# Minibinder mutations against a Roadblock/LAMTOR2 domain

The starting design is a 66-residue minibinder with three helices. It rests against a Roadblock/LAMTOR2 domain-containing protein from unclassified Candidatus Methanoperedenaceae. Every structure and outcome here is a model's prediction, and none has been measured.

Target sequence: MSTVTLKEKLENILNGLRASNRIEMAAIISRDGLIIATDSSQDHRKVKIRTFAALTATLNLSAETTIKRLSEKAPQSIIVETPERYLIIRRASSDTFVVTLTTAKEELNEVLQEVKEAAEEVKELI

Starting binder: NKVEIILWFLLDFSIGDPSKEEMVKFIKAMIRLNKRQKKETDDEKEIRSYKHLIAIFKELKKEVEQ

Predicted complex (target, then binder):
Amino acid sequence: MSTVTLKEKLENILNGLRASNRIEMAAIISRDGLIIATDSSQDHRKVKIRTFAALTATLNLSAETTIKRLSEKAPQSIIVETPERYLIIRRASSDTFVVTLTTAKEELNEVLQEVKEAAEEVKELI
Amino acid sequence: NKVEIILWFLLDFSIGDPSKEEMVKFIKAMIRLNKRQKKETDDEKEIRSYKHLIAIFKELKKEVEQ
């Protein structure tokens, strides 16, 4: 039996995403705004990272609430494109999300596939 | 619009280096937004989530103000 903790397994998934150099930040966040894991380059105790988690959870919850009023199911992904970056929030489970911030303006489909695969791995572990 | 402002602050805050005053103003706006959204739902799971987010932002505000 492996001695690798669940947290370490989740960090490894996020580090894999980060390794592409296209992703500046990756985290696994609860629906309630709590950090479950971050890539190893981030200090999850810092105000900046904790605020990012709460903001992305706010965005997701607002989207869910709005879409529910339209009698639609919750979104699988939320993608925000700015001139410089994509913010991608991908559902892993009913209460967990993989969140990435990337600079890959021209390769969105590739980044989305990587994030989708990471979310599937997270779902298998949680 | 409010959605664009929230997203802009989210990206600038996570990558940028906002002043203490800018952080406090933004966090206050997020508290107001979450309080408004909480009042507009009767789903108990959503209400709990909004309450948690409001609490998180209040703690962050205190830390920034120190």

The binder's first helix lies by target F52, V80, T82 and R85, and its second crosses target L55 and T58. The third runs from target R31 and D32 toward V47 and R50. Each variant is built on the running best, initially this design, and compared with it. Mutated positions always belong to the binder.

## Variant 1

The mutation is H to S at position 52, in the third helix, where histidine rests against target D32 and hydrogen-bonds to it.

Predicted affinity increases, making this the running best. Serine keeps the contact and bonds to the backbone of D32, while binder F9 gains contact with target T51 and L55. A small hydroxyl probably fits this loop better than a ring.

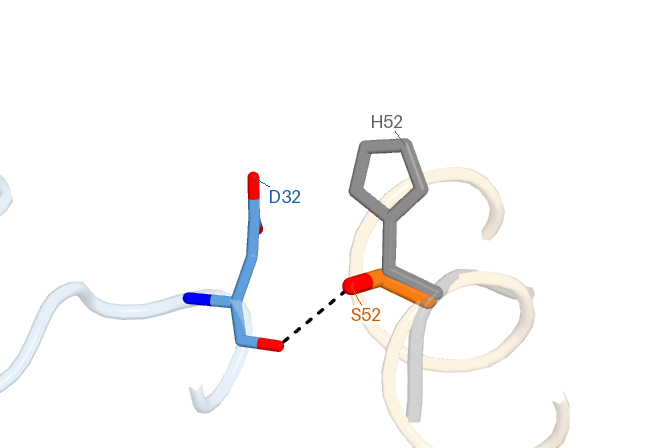
H to S at position 52 beside target D32, with the old side chain gray, the new one orange and target residues blue. Each close-up shows one of several predicted models, with close polar atoms joined by dashes; some don't hold up in repeat predictions, and the text doesn't count them.

## Variant 2

This variant combines I to V at position 15, L to F at 33 and L to F at 60. I15 grazes target E84, L33 grazes target T58, and L60 sits against target V47, R50 and T51.

It comes out far behind in the prediction. V15 meets target R85 and F33 reaches target T58 and S62, but F60 loses V47. The ring may fit poorly there, though no mutation is tested alone.

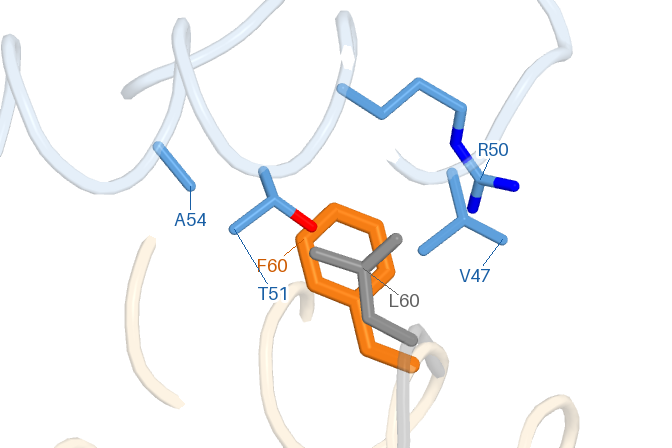
L to F at position 60, with target V47, R50, T51 and A54.

## Variant 3

L to K at position 33 accompanies D to K at 43. The leucine lightly touches target T58, and the aspartate, in a loop, forms a salt bridge with target K68.

Binding is predicted to be much weaker. K33 lies against T58, while K43 hardly meets K68. Replacing an attractive charge pair with two lysines is a plausible cause.

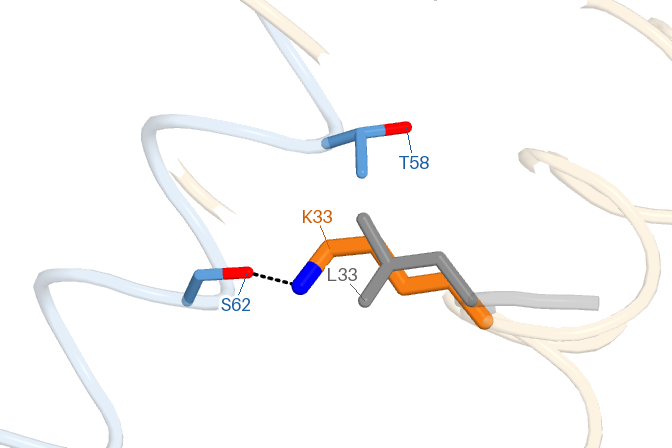
L to K at position 33, with target T58 and S62.

## Variant 4

The mutations are S to D at position 14, Y to V at 50 and F to L at 57. S14 contacts target R85, Y50 touches target L61 and hydrogen-bonds to T65, and F57 covers target A54 and L55.

Predicted affinity decreases sharply. D14 has no stable partner, V50 keeps only L61, and L57 only A54. Thinner packing and a charge near nonpolar surface could both contribute.

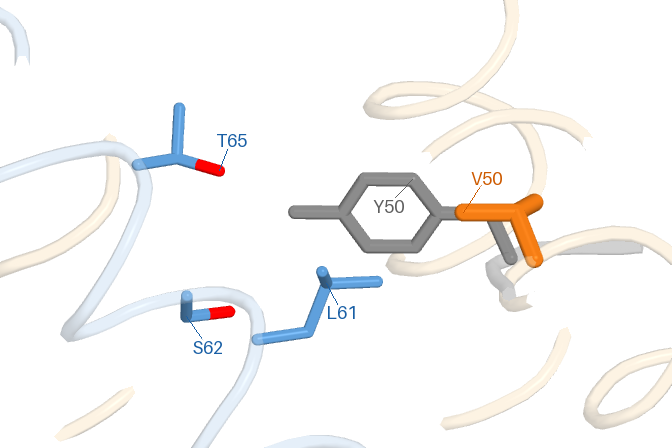
Y to V at position 50, with target L61, S62 and T65.

## Variant 5

S to R at position 49 is paired with L to T at 53. S49 hydrogen-bonds to target R31 and D32 and touches L61, while L53 nestles among target D32, A54, A57 and T58.

The pair is predicted to be severely damaging. The model cannot place the binder reliably, so new contacts are unknown. Arginine may crowd a tight site, and threonine may underfill the leucine's space.

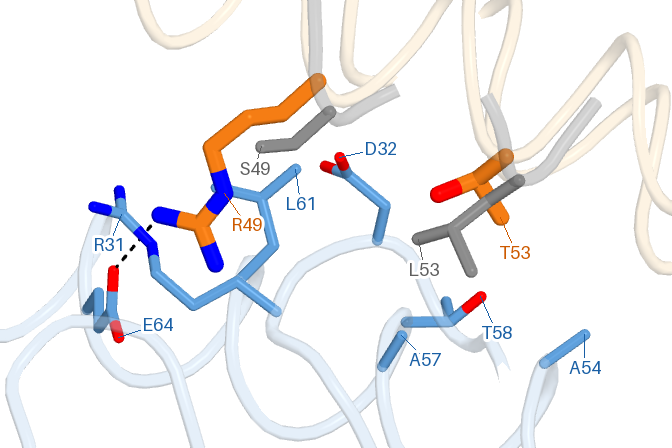
S to R at position 49 and L to T at 53, with target residues including R31, D32, A54, A57 and L61.

## Variant 6

Here the mutations are L to I at position 11, S to L at 14 and I to L at 27. S14 touches target R85, and the other two make no consistent target contact.

The variant is predicted to bind more tightly and becomes the running best. I11 meets target T82, L14 lies against target F52, and L27 brushes target T51. Binder M30 also gains target T58. Better nonpolar packing is a likely reason, but the credit belongs to the set.

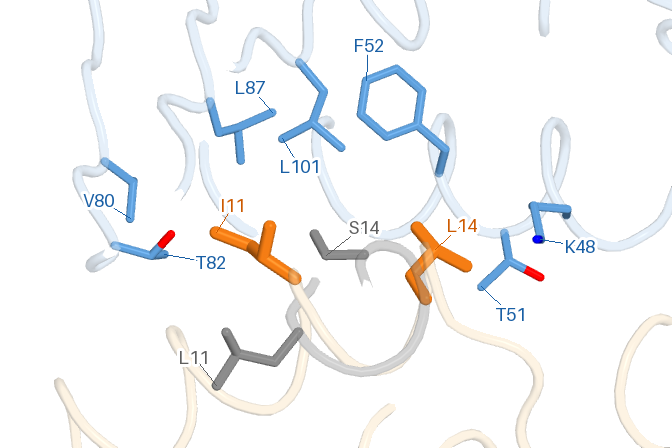
S to L at position 14 and L to I at 11, the old binder laid onto the new pose, with target residues including F52, T82, L87 and L101.

## Variant 7

L to Y at position 33 comes with K to R at 45. L33 skims target T58. K45 forms a salt bridge with target D95 while lying against the like-charged target R31.

Both together are predicted to be tolerated, and the running best stands. Y33 contacts T58 and hydrogen-bonds to target S62, but binder Q37 loses its own bond to S62. R45 trades the salt bridge for a bond to the backbone of target S94. These exchanges may cancel.

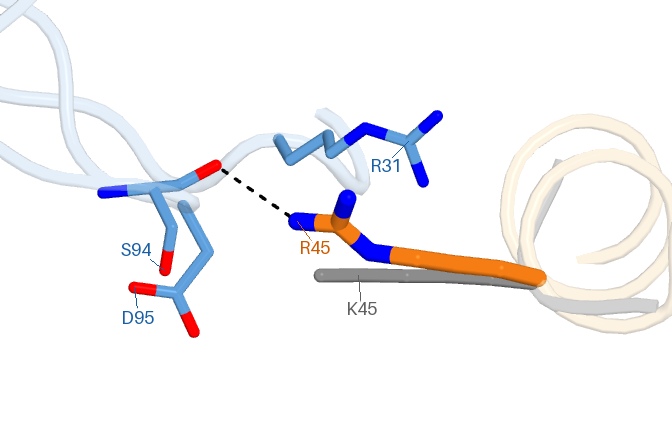
K to R at position 45, with target R31, S94 and D95.

## Variant 8

This variant makes L to Q at position 14 and L to D at 60. The first leucine touches target F52, and the second target V47, R50 and T51.

Predicted affinity decreases steeply, and no dependable pose emerges. Turning two nonpolar contacts polar probably removes burial that holds the binder in place.

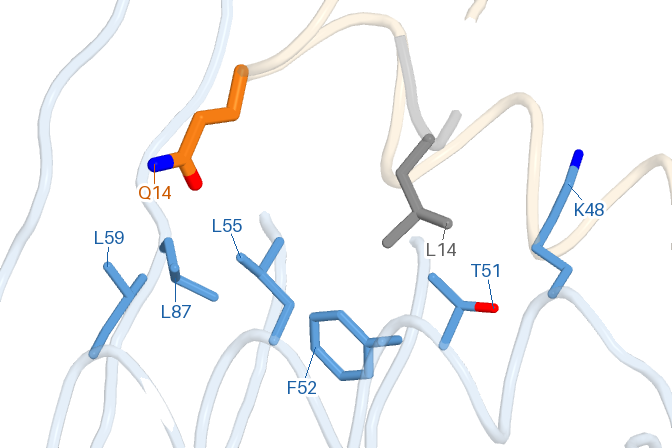
L to Q at position 14, the variant laid onto the earlier design's pose, with target residues including T51, F52 and L55.

## Variant 9

The mutations are L to M at position 10, which only grazes target L55, and F to W at 26, which rests on target T51.

The variant comes out level in the prediction and is not kept. M10 reaches target L55 and L87, while W26 has no lasting contact. One gain may offset the other loss.

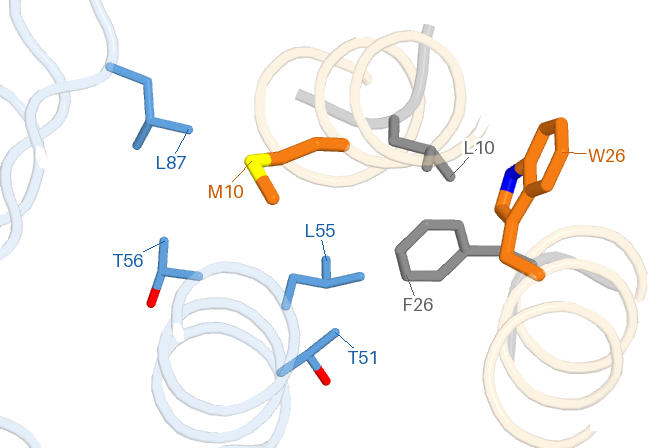
L to M at position 10 and F to W at 26, with target T51, L55, T56 and L87.

## Variant 10

K to R at position 45 is made alone. The lysine lies against target R31 and pairs with target D95.

Predicted affinity is essentially unchanged, so lysine stays. Arginine keeps the salt bridge and adds a bond to the target S94 backbone, but remains near R31. Either positive side chain seems to serve.

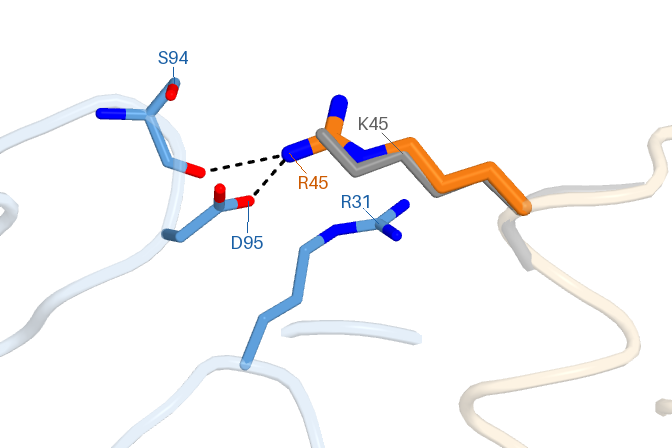
K to R at position 45 as a single mutation, with target R31, S94 and D95.

## Variant 11

F to W at position 57 joins L to D at 60. F57 touches target A54, and L60 contacts target V47, R50 and T51.

The prediction puts this variant far behind. W57 spreads over T51, A54 and L55. D60 forms a salt bridge with R50 and a hydrogen bond with T51, but loses V47, and binder E59 loses its bridge to R50. The new polar bonds may not repay the lost leucine packing, though tryptophan could share the blame.

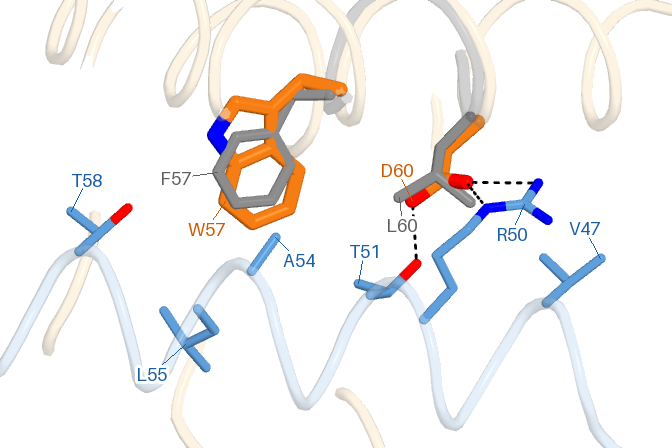
L to D at position 60 and F to W at 57, with target residues including V47, R50, T51, A54 and L55.

## Variant 12

The mutations are I to G at position 15, which lies against target R85, and L to Y at 60, which touches target V47, R50 and T51.

This design is predicted to bind far more weakly. G15 scarcely reaches R85. Y60 contacts R50 and bonds to its backbone, but loses V47 and T51. Lost packing at either site, or glycine loosening the helix, could explain it.

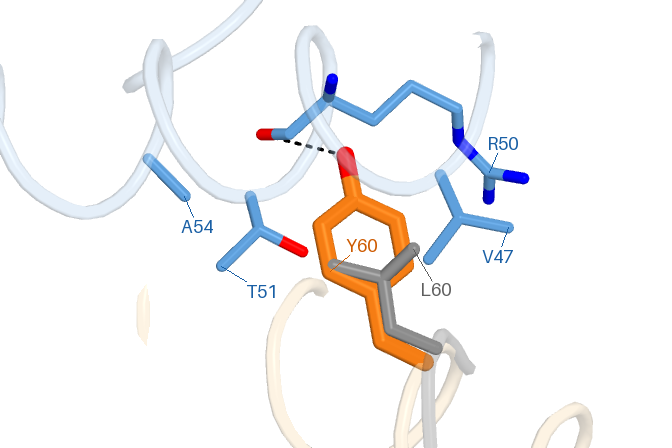
L to Y at position 60, with target V47, R50, T51 and A54.

## Variant 13

I to Y at position 56 is combined with L to N at 60. I56 rests on target G33 and L34, and L60 on target V47, R50 and T51.

The combination is predicted to be highly damaging, leaving the pose uncertain. Tyrosine may be too bulky for the loop, and asparagine too polar to replace leucine.

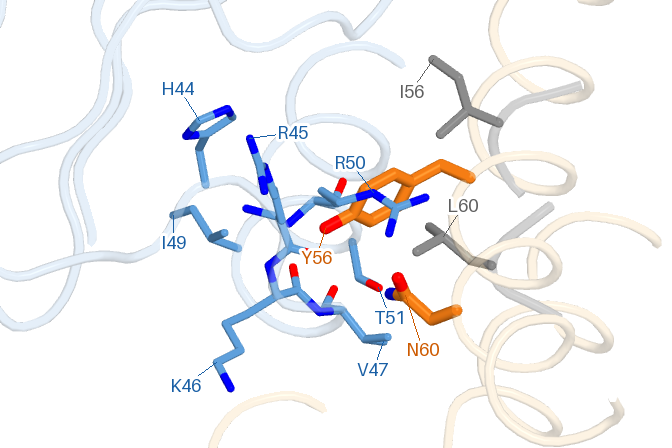
I to Y at position 56 and L to N at 60, the variant laid onto the earlier design's pose, with target residues including V47, I49, R50 and T51.

## Variant 14

This variant makes K to L at position 2, which has no regular target contact, and Y to H at 50, which now touches only target L61.

It comes out ahead in the prediction, and both mutations enter the running best. L2 stays off the target, H50 keeps L61, and binder I11 loses target T82. The contacts do not explain the gain.

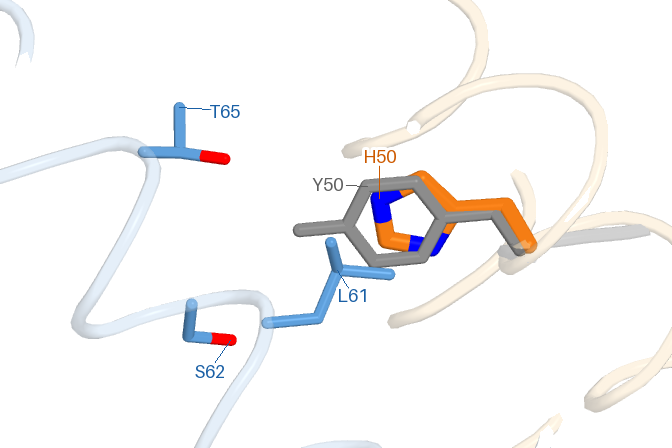
Y to H at position 50, with target L61, S62 and T65.

## Variant 15

The mutations are W to S at position 8, D to Q at 17 and I to T at 56. W8 covers target V80 and T82, D17 brushes target K48 from a loop, and I56 rests on target G33 and L34.

Predicted affinity decreases. S8 and Q17 make no stable contact, and T56 only skims target L34 and A54. Shrinking two nonpolar side chains probably costs buried surface.

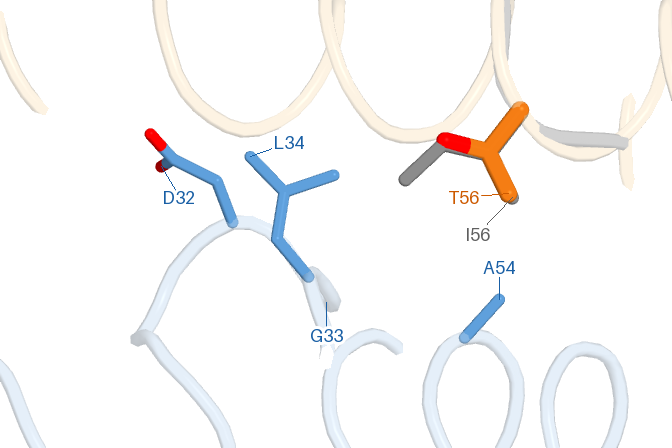
I to T at position 56, with target D32, G33, L34 and A54.

## Variant 16

E to Q at position 4, K to R at 45 and F to L at 57 come together. E4 has no consistent partner, K45 meets target R31 and D95, and F57 touches target A54.

The set is predicted to be tolerated and is not carried forward. Q4 stays free, while R45 and L57 keep the old contacts. Leucine seems sufficient at 57, which points to positions 14 and 50 for the loss in variant 4.

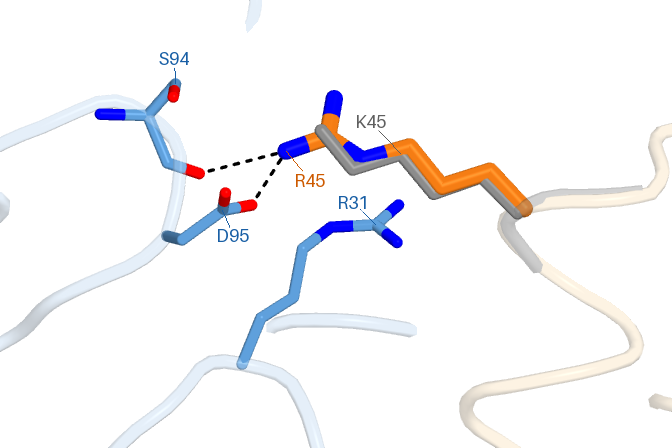
K to R at position 45 in this variant, with target R31, S94 and D95.

## Variant 17

The mutations are V to A at position 3, K to R at 45 and Q to S at 66. Only K45 steadily meets the target, at R31 and D95.

Predicted affinity holds about steady, and the running best remains. R45 keeps those contacts and bonds to the target S94 backbone. A3 and S66 stay clear of the target, which probably explains their tolerance.

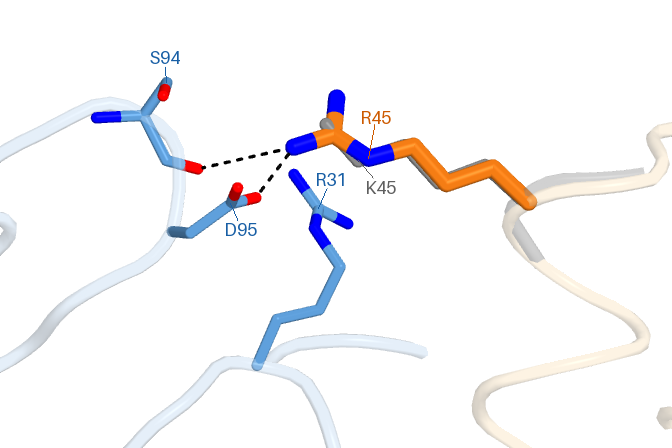
K to R at position 45, shown with target R31, S94 and D95.

## What the predictions favor

The overall best is variant 14, predicted to bind far more tightly than the start. It carries L2, I11, L14, L27, H50 and S52.

Final binder: NLVEIILWFLIDFLIGDPSKEEMVKFLKAMIRLNKRQKKETDDEKEIRSHKSLIAIFKELKKEVEQ

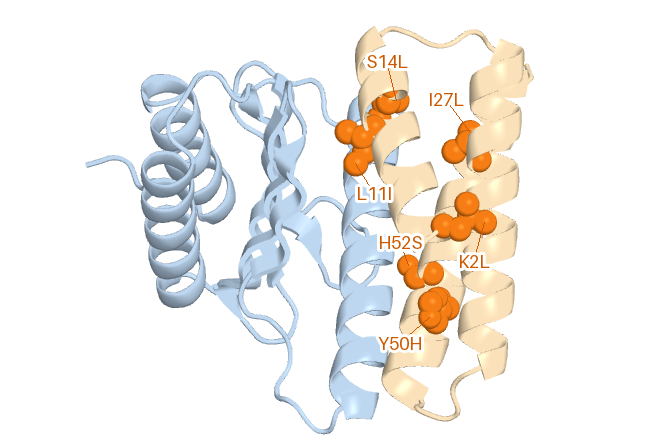
The whole final complex, with the target pale blue, the binder pale orange and side chains that differ from the start as orange spheres.

The predictions favor a nonpolar face on the first helix. In the final model, binder W8 covers target V80 and T82, I11 meets target L87 and L101, L14 meets target T51, and I15 meets target R85 and L101. On the third helix they favor aliphatic side chains: binder L53 by target A54 and A57, I56 on target G33 and L34, and L60 against target V47, R50 and T51.

Beside target D32, they favor small polar residues at binder positions 49 and 52, with the single mutation at 52 giving the clearest evidence. Histidine at 50 keeps a ring on target L61. Around the edge, the best design pairs binder D43 and E46 with target K68, E59 and E63 with target R50, and K45 with target D95. Arginine also serves at 45, as leucine does at 57.

The predictions disfavor aromatic or polar replacements for binder L60, aspartate or glutamine at 14, a positive charge at 43, and trimming the nonpolar contacts at 8, 15, 53 and 56. All of these come from combined mutations, so individual blame is uncertain, but every variant that replaces L60 falls far behind.